# Side-chain swaps in a minibinder against an ABC transporter domain-containing protein

The target was an ABC transporter domain-containing protein from Actinomycetes.

Target sequence: MAVAFEEPTLFSATAGENVLMGAGDAGREELLRALKVAQADFVHALPQGTDTEVGEQGLSLSGGQRQRLALARAVVGSPRFLVLDDPLSALDVHTEALVEAALRQVLAATTALVVAHRPSTVLLADRVALLSEGRITAVGTHQRLLRESAEYRALMSGQEREEGESRP

Starting binder sequence: SSDLADNARVIPPGGSVVLLLSKDDSPDEVKRVIKALVEQLIEVEGIDLAFDVSDEELKAMTVDELIERARQLR

A model of the two together, with the target as the first chain:
Amino acid sequence: MAVAFEEPTLFSATAGENVLMGAGDAGREELLRALKVAQADFVHALPQGTDTEVGEQGLSLSGGQRQRLALARAVVGSPRFLVLDDPLSALDVHTEALVEAALRQVLAATTALVVAHRPSTVLLADRVALLSEGRITAVGTHQRLLRESAEYRALMSGQEREEGESRP
Amino acid sequence: SSDLADNARVIPPGGSVVLLLSKDDSPDEVKRVIKALVEQLIEVEGIDLAFDVSDEELKAMTVDELIERARQLR
């Protein structure tokens, strides 16, 4: 793998346990809240609901389902800060929009670092930092970077991704 | 970190930032930048804990492992 982010890891545990690992003192209420933020209510339809075994030796989940459980793990409880790893990846357009809206509310007053290589992820934050050649080469709002950075415009042009302005 | 010393402060107090990666970024470069930004995040939030990841540990771990280590501080 040439670029340094990884697919989410699920442990051999229940779906609920996988989420609760994100906060040592979170209980069922916090679990259910995190599942809603991550649009992971599919968990309740699994054979044993939140008690369904997942991970290497349990029920196989799709990439999008694994991503949403990992997001729930990241946001569970009331963290003082957030570090998120490409939280919108592997989601269809409709689910992505729902997760984005919910996550924006979580991020509104919480200091956060969101790591991504999908252009659509820039919508989660007011500030974008562009990493190139081992350095942060541009920092600013989406609109300012569109005006000022040719490299940013190239990433947003959709050579391999859709433009935010041409789609919802 | 020496890489971030060439850049402006990125993380505002009480705010959020997306670090947008390029497809050409090496894992080692990405990890160094993420570590530096987590250190900024800790400083901005006034958290009295160090993000103690040695250069040796950093080289041996994945980006996902680094992010998980950072989450343990919250």
């Amino acid at each position: 793998m040439a670029v340094a982010f990884e697919e989410p890891t699920l442990f051999s545990a229940t779906a609920g346990e996988n989420v609760l690992m994100g906060a040592g003192d979170a209980g069922r209420e916090e679990l259910l809240r995190a599942l809603k933020v991550a649009q992971a209510d599919f968990v309740h339809a699994l054979p044993q609901g939140t008690d369904t075994e997942v991970g290497e030796q349990g029920l196989s989940l799709s990439g999008g389902q694994r991503q949403r459980l990992a997001l729930a793990r990241a946001v569970v409880g009331s963290p003082r800060f957030l570090v998120l790893d490409d939280p919108l990846s592997a989601l269809d357009v409709h689910t992505e929009a729902l997760v984005e809206a919910a996550l924006r509310q979580v991020l509104a007053a919480t200091t956060a670092l969101v790591v991504a290589h999908r252009p659509s992820t820039v919508l989660l934050a007011d500030r974008v930092a562009l990493l190139s050649e081992g350095r942060i080469t541009a920092v600013g709002t989406h609109q300012r970077l569109l005006r000022e950075s040719a490299e940013y415009r190239a990433l947003m042009s959709g050579q391999e991704r859709e433009e935010g302005e041409s789609r919802p | 970190s020496s890489d971030l010393a060439d850049n402006a402060r990125v993380i505002p107090p009480g705010g959020s930032v997306v670090l947008l990666l390029s497809k050409d970024d090496s894992p080692d470069e990405v990890k160094r930048v993420i570590k530096a930004l987590v250190e900024q995040l800790i400083e901005v939030e006034g958290i009295d804990l160090a993000f103690d990841v040695s250069d040796e540990e950093l080289k041996a771990m994945t980006v996902d492992e680094l992010i998980e280590r950072a989450r343990q501080l919250r």

All structures and binding outcomes here were computed, and none was tested by experiment.

## Pro12Ser/Asp25Tyr/Glu45Asn/Val63Phe

Pro12Ser/Asp25Tyr/Glu45Asn/Val63Phe in the binder was predicted to be a large regression from the starting design, which remained the current lead. Tyr25 added hydrogen bonds to the backbone of target Leu131 and Glu133, and Phe63 reached target Phe5. However, the shorter Asn45 lost the hydrogen bonds of Glu45 to target Arg80 and Thr111, while Ser12 only grazed target Arg127, where proline had rested. These losses may have outweighed the gains, though no swap was isolated.

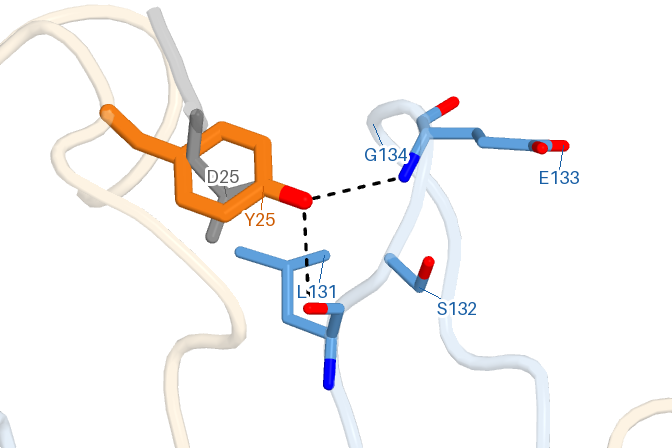
Asp25Tyr beside target Leu131 to Gly134, with the old side chain gray, the new one orange and target residues blue. Only one of the repeated predictions is pictured each time, with dashes for its possible hydrogen bonds; only those that persist from model to model count as bonds in the text.

## Val18Ser/Asp64Ser

With Val18Ser/Asp64Ser, predicted binding improved relative to the current lead. In the binder's strand, Val18 had lain against target Val114, Thr121 and Val122. Ser18 kept the backbone pairing with target Arg127 and Ala129 and added a hydrogen bond to the backbone of Val122, trading nonpolar bulk for a polar interaction.

In the binder's third helix, Ser64 removed a negative charge close to target Asp85, plausibly relieving repulsion. Either swap could have supplied the benefit, and both were carried forward.

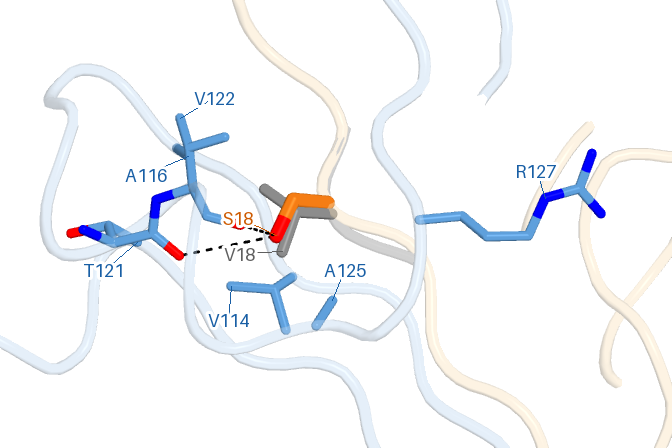
Val18Ser among target Val114, Thr121, Val122 and Arg127.

## Ser22Ala/Pro27Glu

The Ser22Ala/Pro27Glu variant, set against the current lead, was modelled as a roughly equivalent binder and was not kept. Ala22, in the loop after the strand, made a backbone hydrogen bond with target Leu131, to no evident advantage. Binder position 27, in the first helix, only skimmed the target's N-terminus with either side chain.

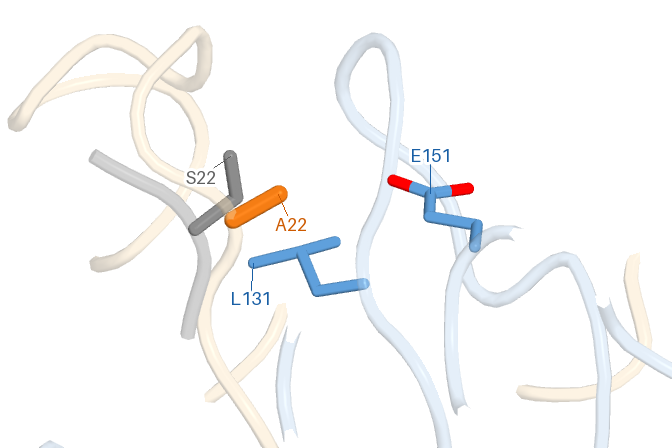
Ser22Ala with target Leu131 and Glu151.

## Val17Gln/Ser18Leu/Ile67Ala/Arg71Ile

Val17Gln/Ser18Leu/Ile67Ala/Arg71Ile brought a large loss of predicted affinity and was discarded. The binder shifted, and its strand appeared to slip by one residue: Leu18 took over the backbone pairing of Val17 with target Ala112 and Val114, while Gln17 paired with target Asp126 and Arg127. In the third helix, the small Ala67 gave up contact with target Val83, Asp85 and Val115, and Ile71 could not replace arginine's hydrogen bond to the Val83 backbone. The penalty could have come from either region.

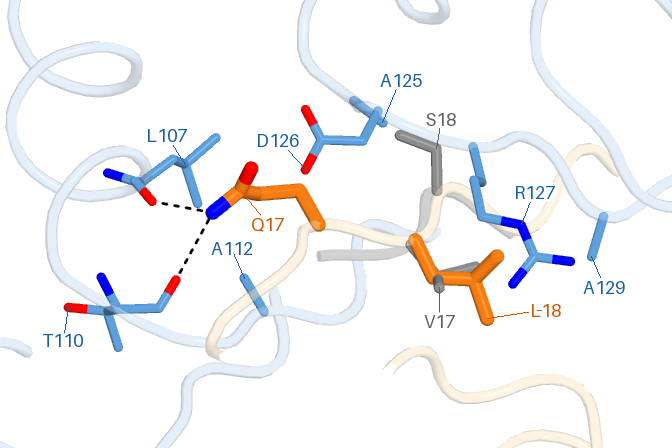
Val17Gln/Ser18Leu with target Leu107, Ala112, Asp126 and Arg127.

## Pro13Lys/Ser22Ala

Pro13Lys/Ser22Ala gave a binder expected to be on par with the current lead, which stayed in place. Loop position 13 was marginal to target Thr111 before and after. Ala22 merely brushed target Leu131 and Leu155 this time, suggesting that its earlier backbone hydrogen bond was not a dependable effect of alanine.

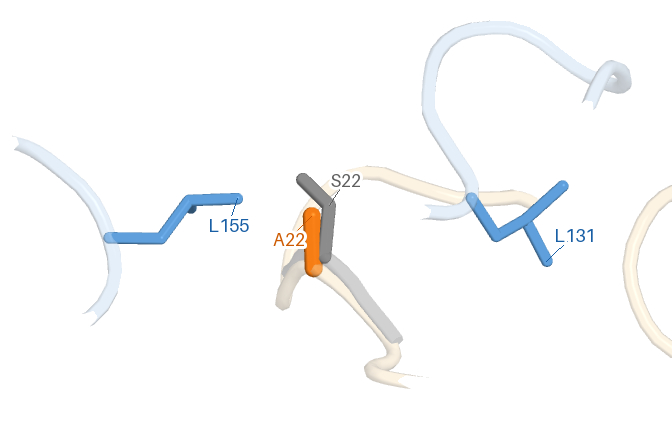
Ser22Ala with target Leu131 and Leu155.

## Leu4Val/Leu19Tyr/Val30Phe/Leu41Arg

Leu4Val/Leu19Tyr/Val30Phe/Leu41Arg was a severe predicted regression from the current lead and was dropped. No reliable model of the complex emerged, so only the old contacts could be read. Leu19 had paired with target Val114 and Ala116, while Leu4 had touched target Ile136, Val30 target Val3, and Leu41 target Phe81, Thr111 and Ala112. Bulky rings and a new charge may have been hard to accommodate on this largely nonpolar surface.

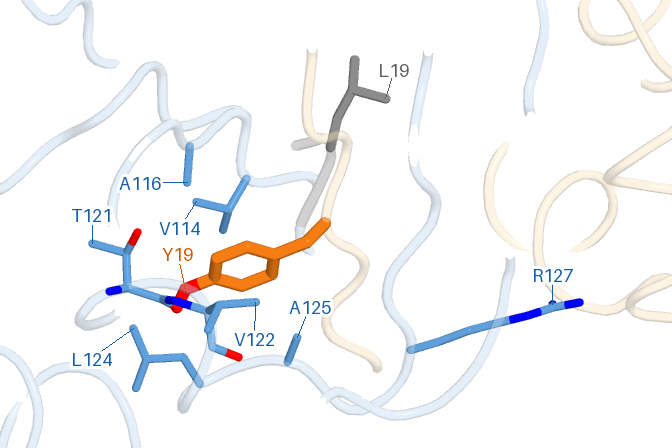
Leu19Tyr with target Val114, Ala116 and Val122.

## Pro27Glu/Arg71Gln

With Pro27Glu/Arg71Gln, computed binding persisted essentially unchanged, and the current lead stood. Glu27 again stayed at the fringe of the interface. Gln71 leaned against target Val83 in place of arginine's hydrogen bond to that residue's backbone, so a positive charge seemed dispensable here.

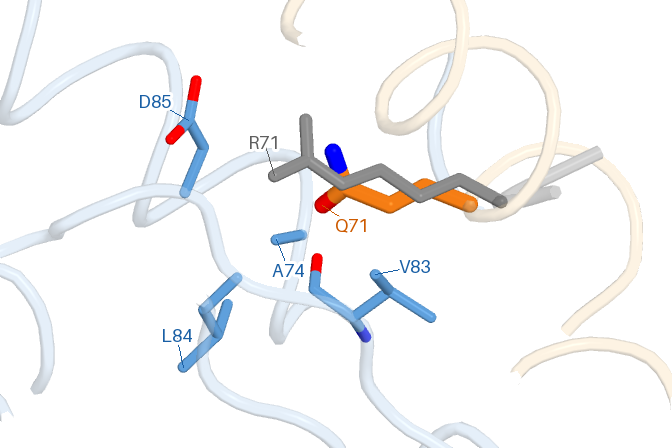
Arg71Gln with target Val83, Leu84 and Asp85.

## Ser18Val/Glu29Tyr/Glu45Tyr/Arg71Ser

The Ser18Val/Glu29Tyr/Glu45Tyr/Arg71Ser variant was predicted to be a far weaker binder than the current lead and was set aside. Val18 restored nonpolar contacts but had no hydroxyl for the backbone of target Val122. Tyr45 still touched target Thr111 but lost the hydrogen bonds to it and to target Arg80, and the short Ser71 scarcely reached target Val83. Tyr29 lay against target Gly134, as glutamate had. The combined loss of hydrogen bonds offered a plausible explanation.

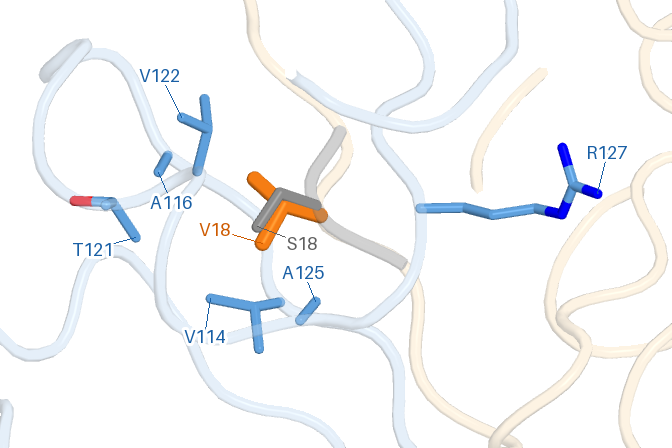
Ser18Val among target Val114, Thr121, Val122 and Ala125.

## Ala5Arg/Val10Ile/Leu21Gln/Asp25Glu

Ala5Arg/Val10Ile/Leu21Gln/Asp25Glu produced a steep loss of predicted affinity and was not retained. At the strand's end, Leu21 had nestled against target Val115, His117 and Leu131 and paired with target Ala116; Gln21 kept only the Leu131 contact. Ile10 made weaker contact with target Val139, and Arg5 found no stable partner. New hydrogen bonds from Glu25 to the backbone of target Glu133 and Gly134 did not rescue the variant. Placing an amide in a leucine's nonpolar site may have contributed.

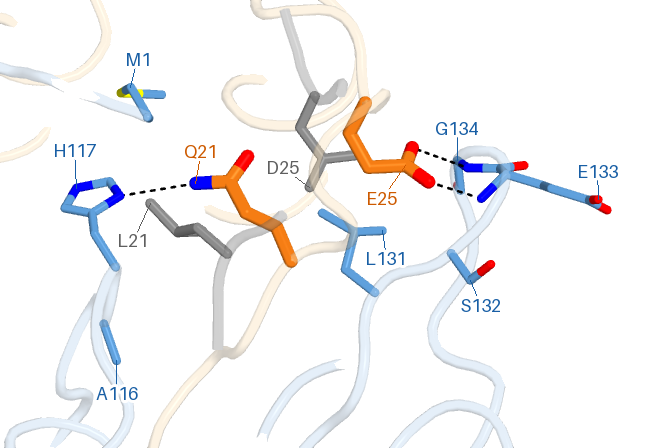
Leu21Gln/Asp25Glu with target His117, Leu131, Glu133 and Gly134.

## Val17Ala/Ser18Val/Leu19Ile/Asp25Glu

Val17Ala/Ser18Val/Leu19Ile/Asp25Glu was expected to bind much more poorly than the current lead and went no further. The swapped strand residues all kept their backbone pairing, and Glu25 again bonded to target Glu133 and Gly134. Yet Ala17 lost contact with target Ala129, Val18 lost the hydrogen bond to target Val122, and neighbouring Ser16 lost one to target Asp126. Backbone pairing alone was apparently insufficient without well-fitted side chains.

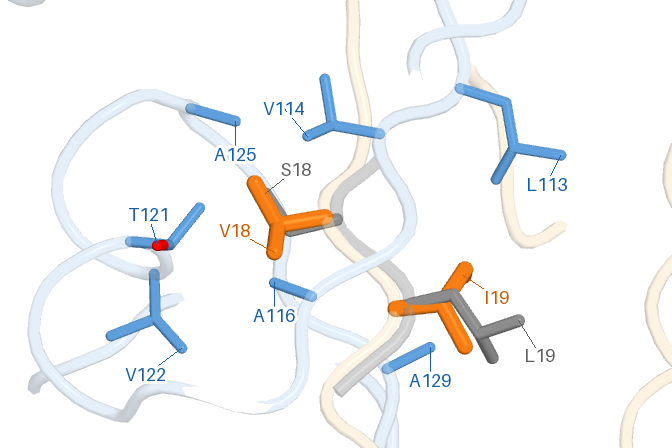
Ser18Val/Leu19Ile with target Leu113, Val114, Val122 and Ala129.

## Ser18Leu/Leu19Phe/Glu29Leu/Ile47Val

Ser18Leu/Leu19Phe/Glu29Leu/Ile47Val marked a large computed regression, leaving the current lead in place. The binder could not be placed with confidence. Positions 18 and 19 had paired with the target strands on either side, so enlarging both may have crowded that slot. Effects at Glu29, formerly against target Gly134, or Ile47, against target Arg80 and Phe81, could not be excluded.

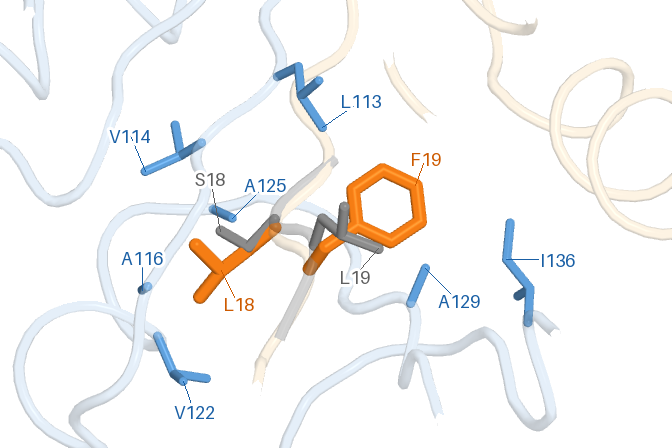
Ser18Leu/Leu19Phe with target Val114, Ala116, Val122 and Ala129.

## Lys23Met/Arg74Gln

After Lys23Met/Arg74Gln, predicted binding stayed about level with the current lead, and neither swap was kept. Met23 gave up a loop salt bridge to target Glu162, perhaps too exposed to matter much. At the binder's C-terminus, Arg74 had hydrogen-bonded to the backbone of target Gly22, Arg73, Ala74 and Val76. Gln74 bonded instead to the backbone of target Arg80 and Phe81 while staying against Pro79 and Phe81, apparently an adequate substitute.

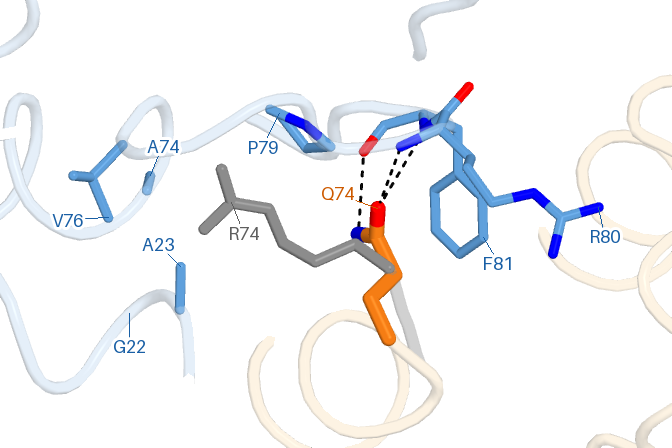
Arg74Gln with target Gly22, Pro79, Arg80 and Phe81.

## Val10Tyr/Gly15Pro

The Val10Tyr/Gly15Pro variant, set against the current lead, was modelled as a weaker binder and was discarded. Gly15 had opened the strand with a backbone hydrogen bond to target Ala112. With Pro15 this bond disappeared, as did those from Gly14 to target Thr111 and Ser16 to the backbone of target Asp126. Proline lacks an amide hydrogen and restricts the backbone, so it probably disturbed the pairing, although Tyr10 also lost valine's contact with target Val139.

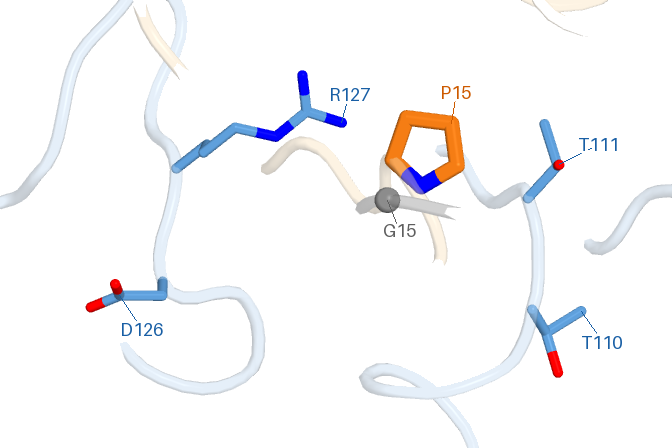
Gly15Pro with target Thr110, Thr111, Asp126 and Arg127.

## Ile11Leu/Val30Thr/Ile67Met/Arg74Met

Ile11Leu/Val30Thr/Ile67Met/Arg74Met led to a large loss of predicted affinity and was rejected. Leu11 remained peripheral, Met67 kept isoleucine's partners, and the more polar Thr30 touched target Leu131 instead of Val3. Met74 spread across target Pro79, Phe81 and nearby nonpolar residues but, unlike arginine or glutamine, made no hydrogen bonds to the target backbone. That difference may have mattered, though it was not isolated.

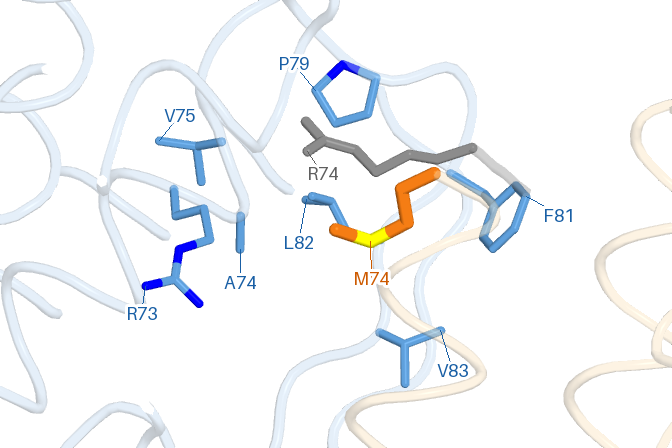
Arg74Met with target Ala74, Pro79, Phe81 and Val83.

## Leu20Ile/Ser64Asp

Leu20Ile/Ser64Asp gave what was predicted to be a far poorer binder than the current lead, and it was not adopted. Ile20 preserved the strand pairing and most side-chain contacts, exchanging target Leu155 for Val128. Asp64 returned a negative charge to the vicinity of target Asp85. Repulsion would fit the earlier gain when that charge was removed, but isoleucine's branching close to the backbone could also have carried a cost.

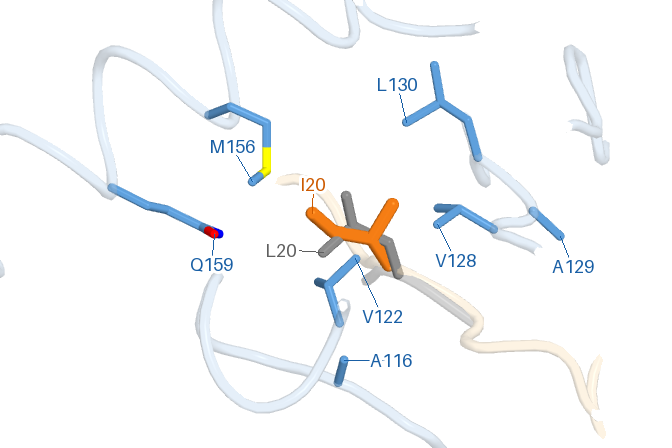
Leu20Ile among target Val122, Val128, Ala129 and Leu130.

## Asp6Ser/Pro12Glu/Asp25Val/Arg71Gln

Asp6Ser/Pro12Glu/Asp25Val/Arg71Gln was a predicted improvement on the current lead, and all four swaps were carried forward. Glu12 formed a salt bridge with target Arg127, which proline had only grazed. Val25 offered target Leu131 a nonpolar neighbour in place of a carboxylate, Gln71 both touched target Val83 and bonded to its backbone, and Ser6 had no lasting contact.

Elsewhere, Ser22 gained backbone pairing with target Leu131 while Leu21 lost its pairing with target Ala116. The salt bridge and the better match to Leu131 were plausible contributors, but the credit could not be divided.

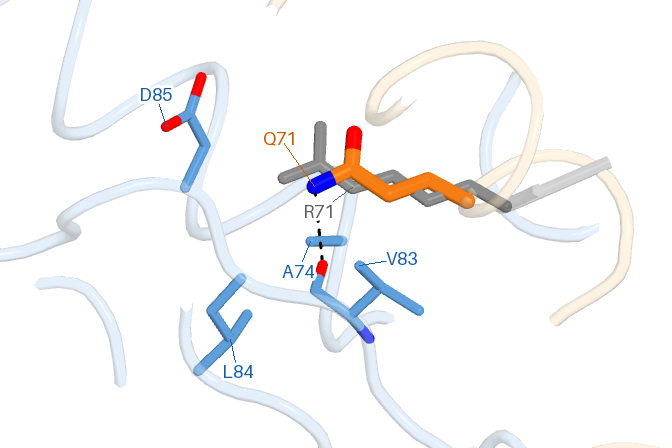
Arg71Gln with target Ala74, Val83, Leu84 and Asp85.

## Val63Ala/Ile67Thr

With Val63Ala/Ile67Thr, predicted binding deteriorated sharply relative to the current lead, which was retained. Ala63 no longer reached target Val3, and Thr67 left target Asp85 and Val115, only brushing Phe5. The binder shifted on the target, suggesting that nonpolar bulk on this face of the third helix had helped to seat it.

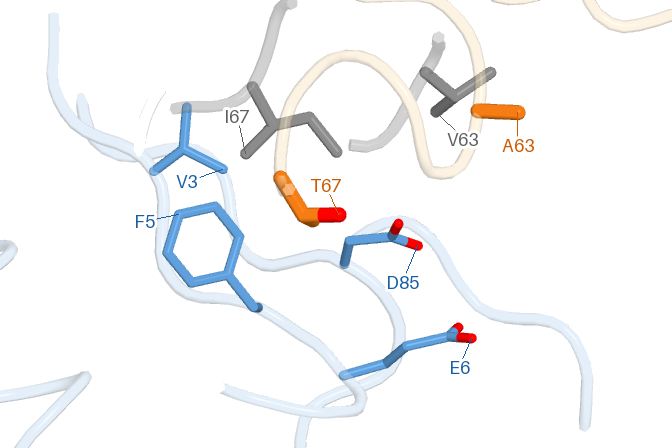
Val63Ala/Ile67Thr with target Val3, Phe5, Glu6 and Asp85, the old binder overlaid on the new pose.

## The resulting design

The best design overall was Asp6Ser/Pro12Glu/Val18Ser/Asp25Val/Asp64Ser/Arg71Gln. It was predicted to bind far better than the starting design, with a confidently modelled interface.

Final binder sequence: SSDLASNARVIEPGGSVSLLLSKDVSPDEVKRVIKALVEQLIEVEGIDLAFDVSDEELKAMTVSELIERAQQLR

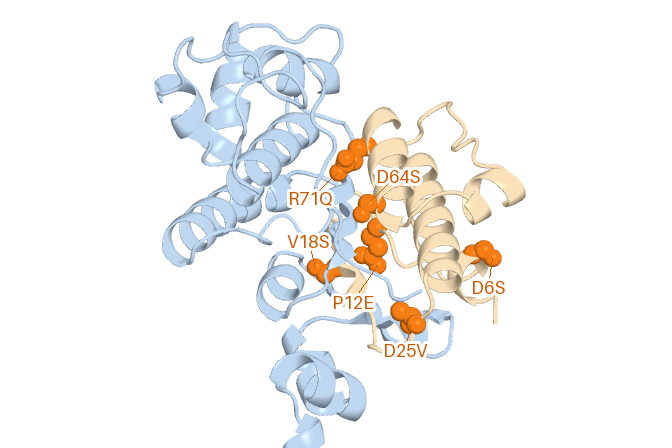
The final complex, with the target pale blue, the binder pale orange and side chains that differ from the start as orange spheres.

## What this target wants from a binder

The predictions favored a binder strand at positions 15 to 21, paired with target Ala112 to Ala116 on one side and Asp126 to Leu131 on the other. It fared best with glycine at 15, a small hydrogen-bonding serine at 18, valine at 17 and leucines at 19 to 21. Aliphatic helix residues supported it: Leu41 against target Phe81, Val30 and Val63 against target Val3, and Ile67 against target Val115.

Around this core, the models favored an acid at binder position 12 facing target Arg127, a neutral residue at 64 beside target Asp85, Glu45 bonded to target Thr111, and long hydrogen-bond donors, arginine or glutamine, at 71 and 74. Binder positions 13, 22, 23 and 27 tolerated the swaps tried.

The predictions disfavored variants that put proline or aromatic bulk in the strand, shrank the nonpolar helix residues, restored the acid at 64 or gave up the hydrogen bonds at 18, 45 or 74. Because swaps always came in groups, each of these preferences remained an inference.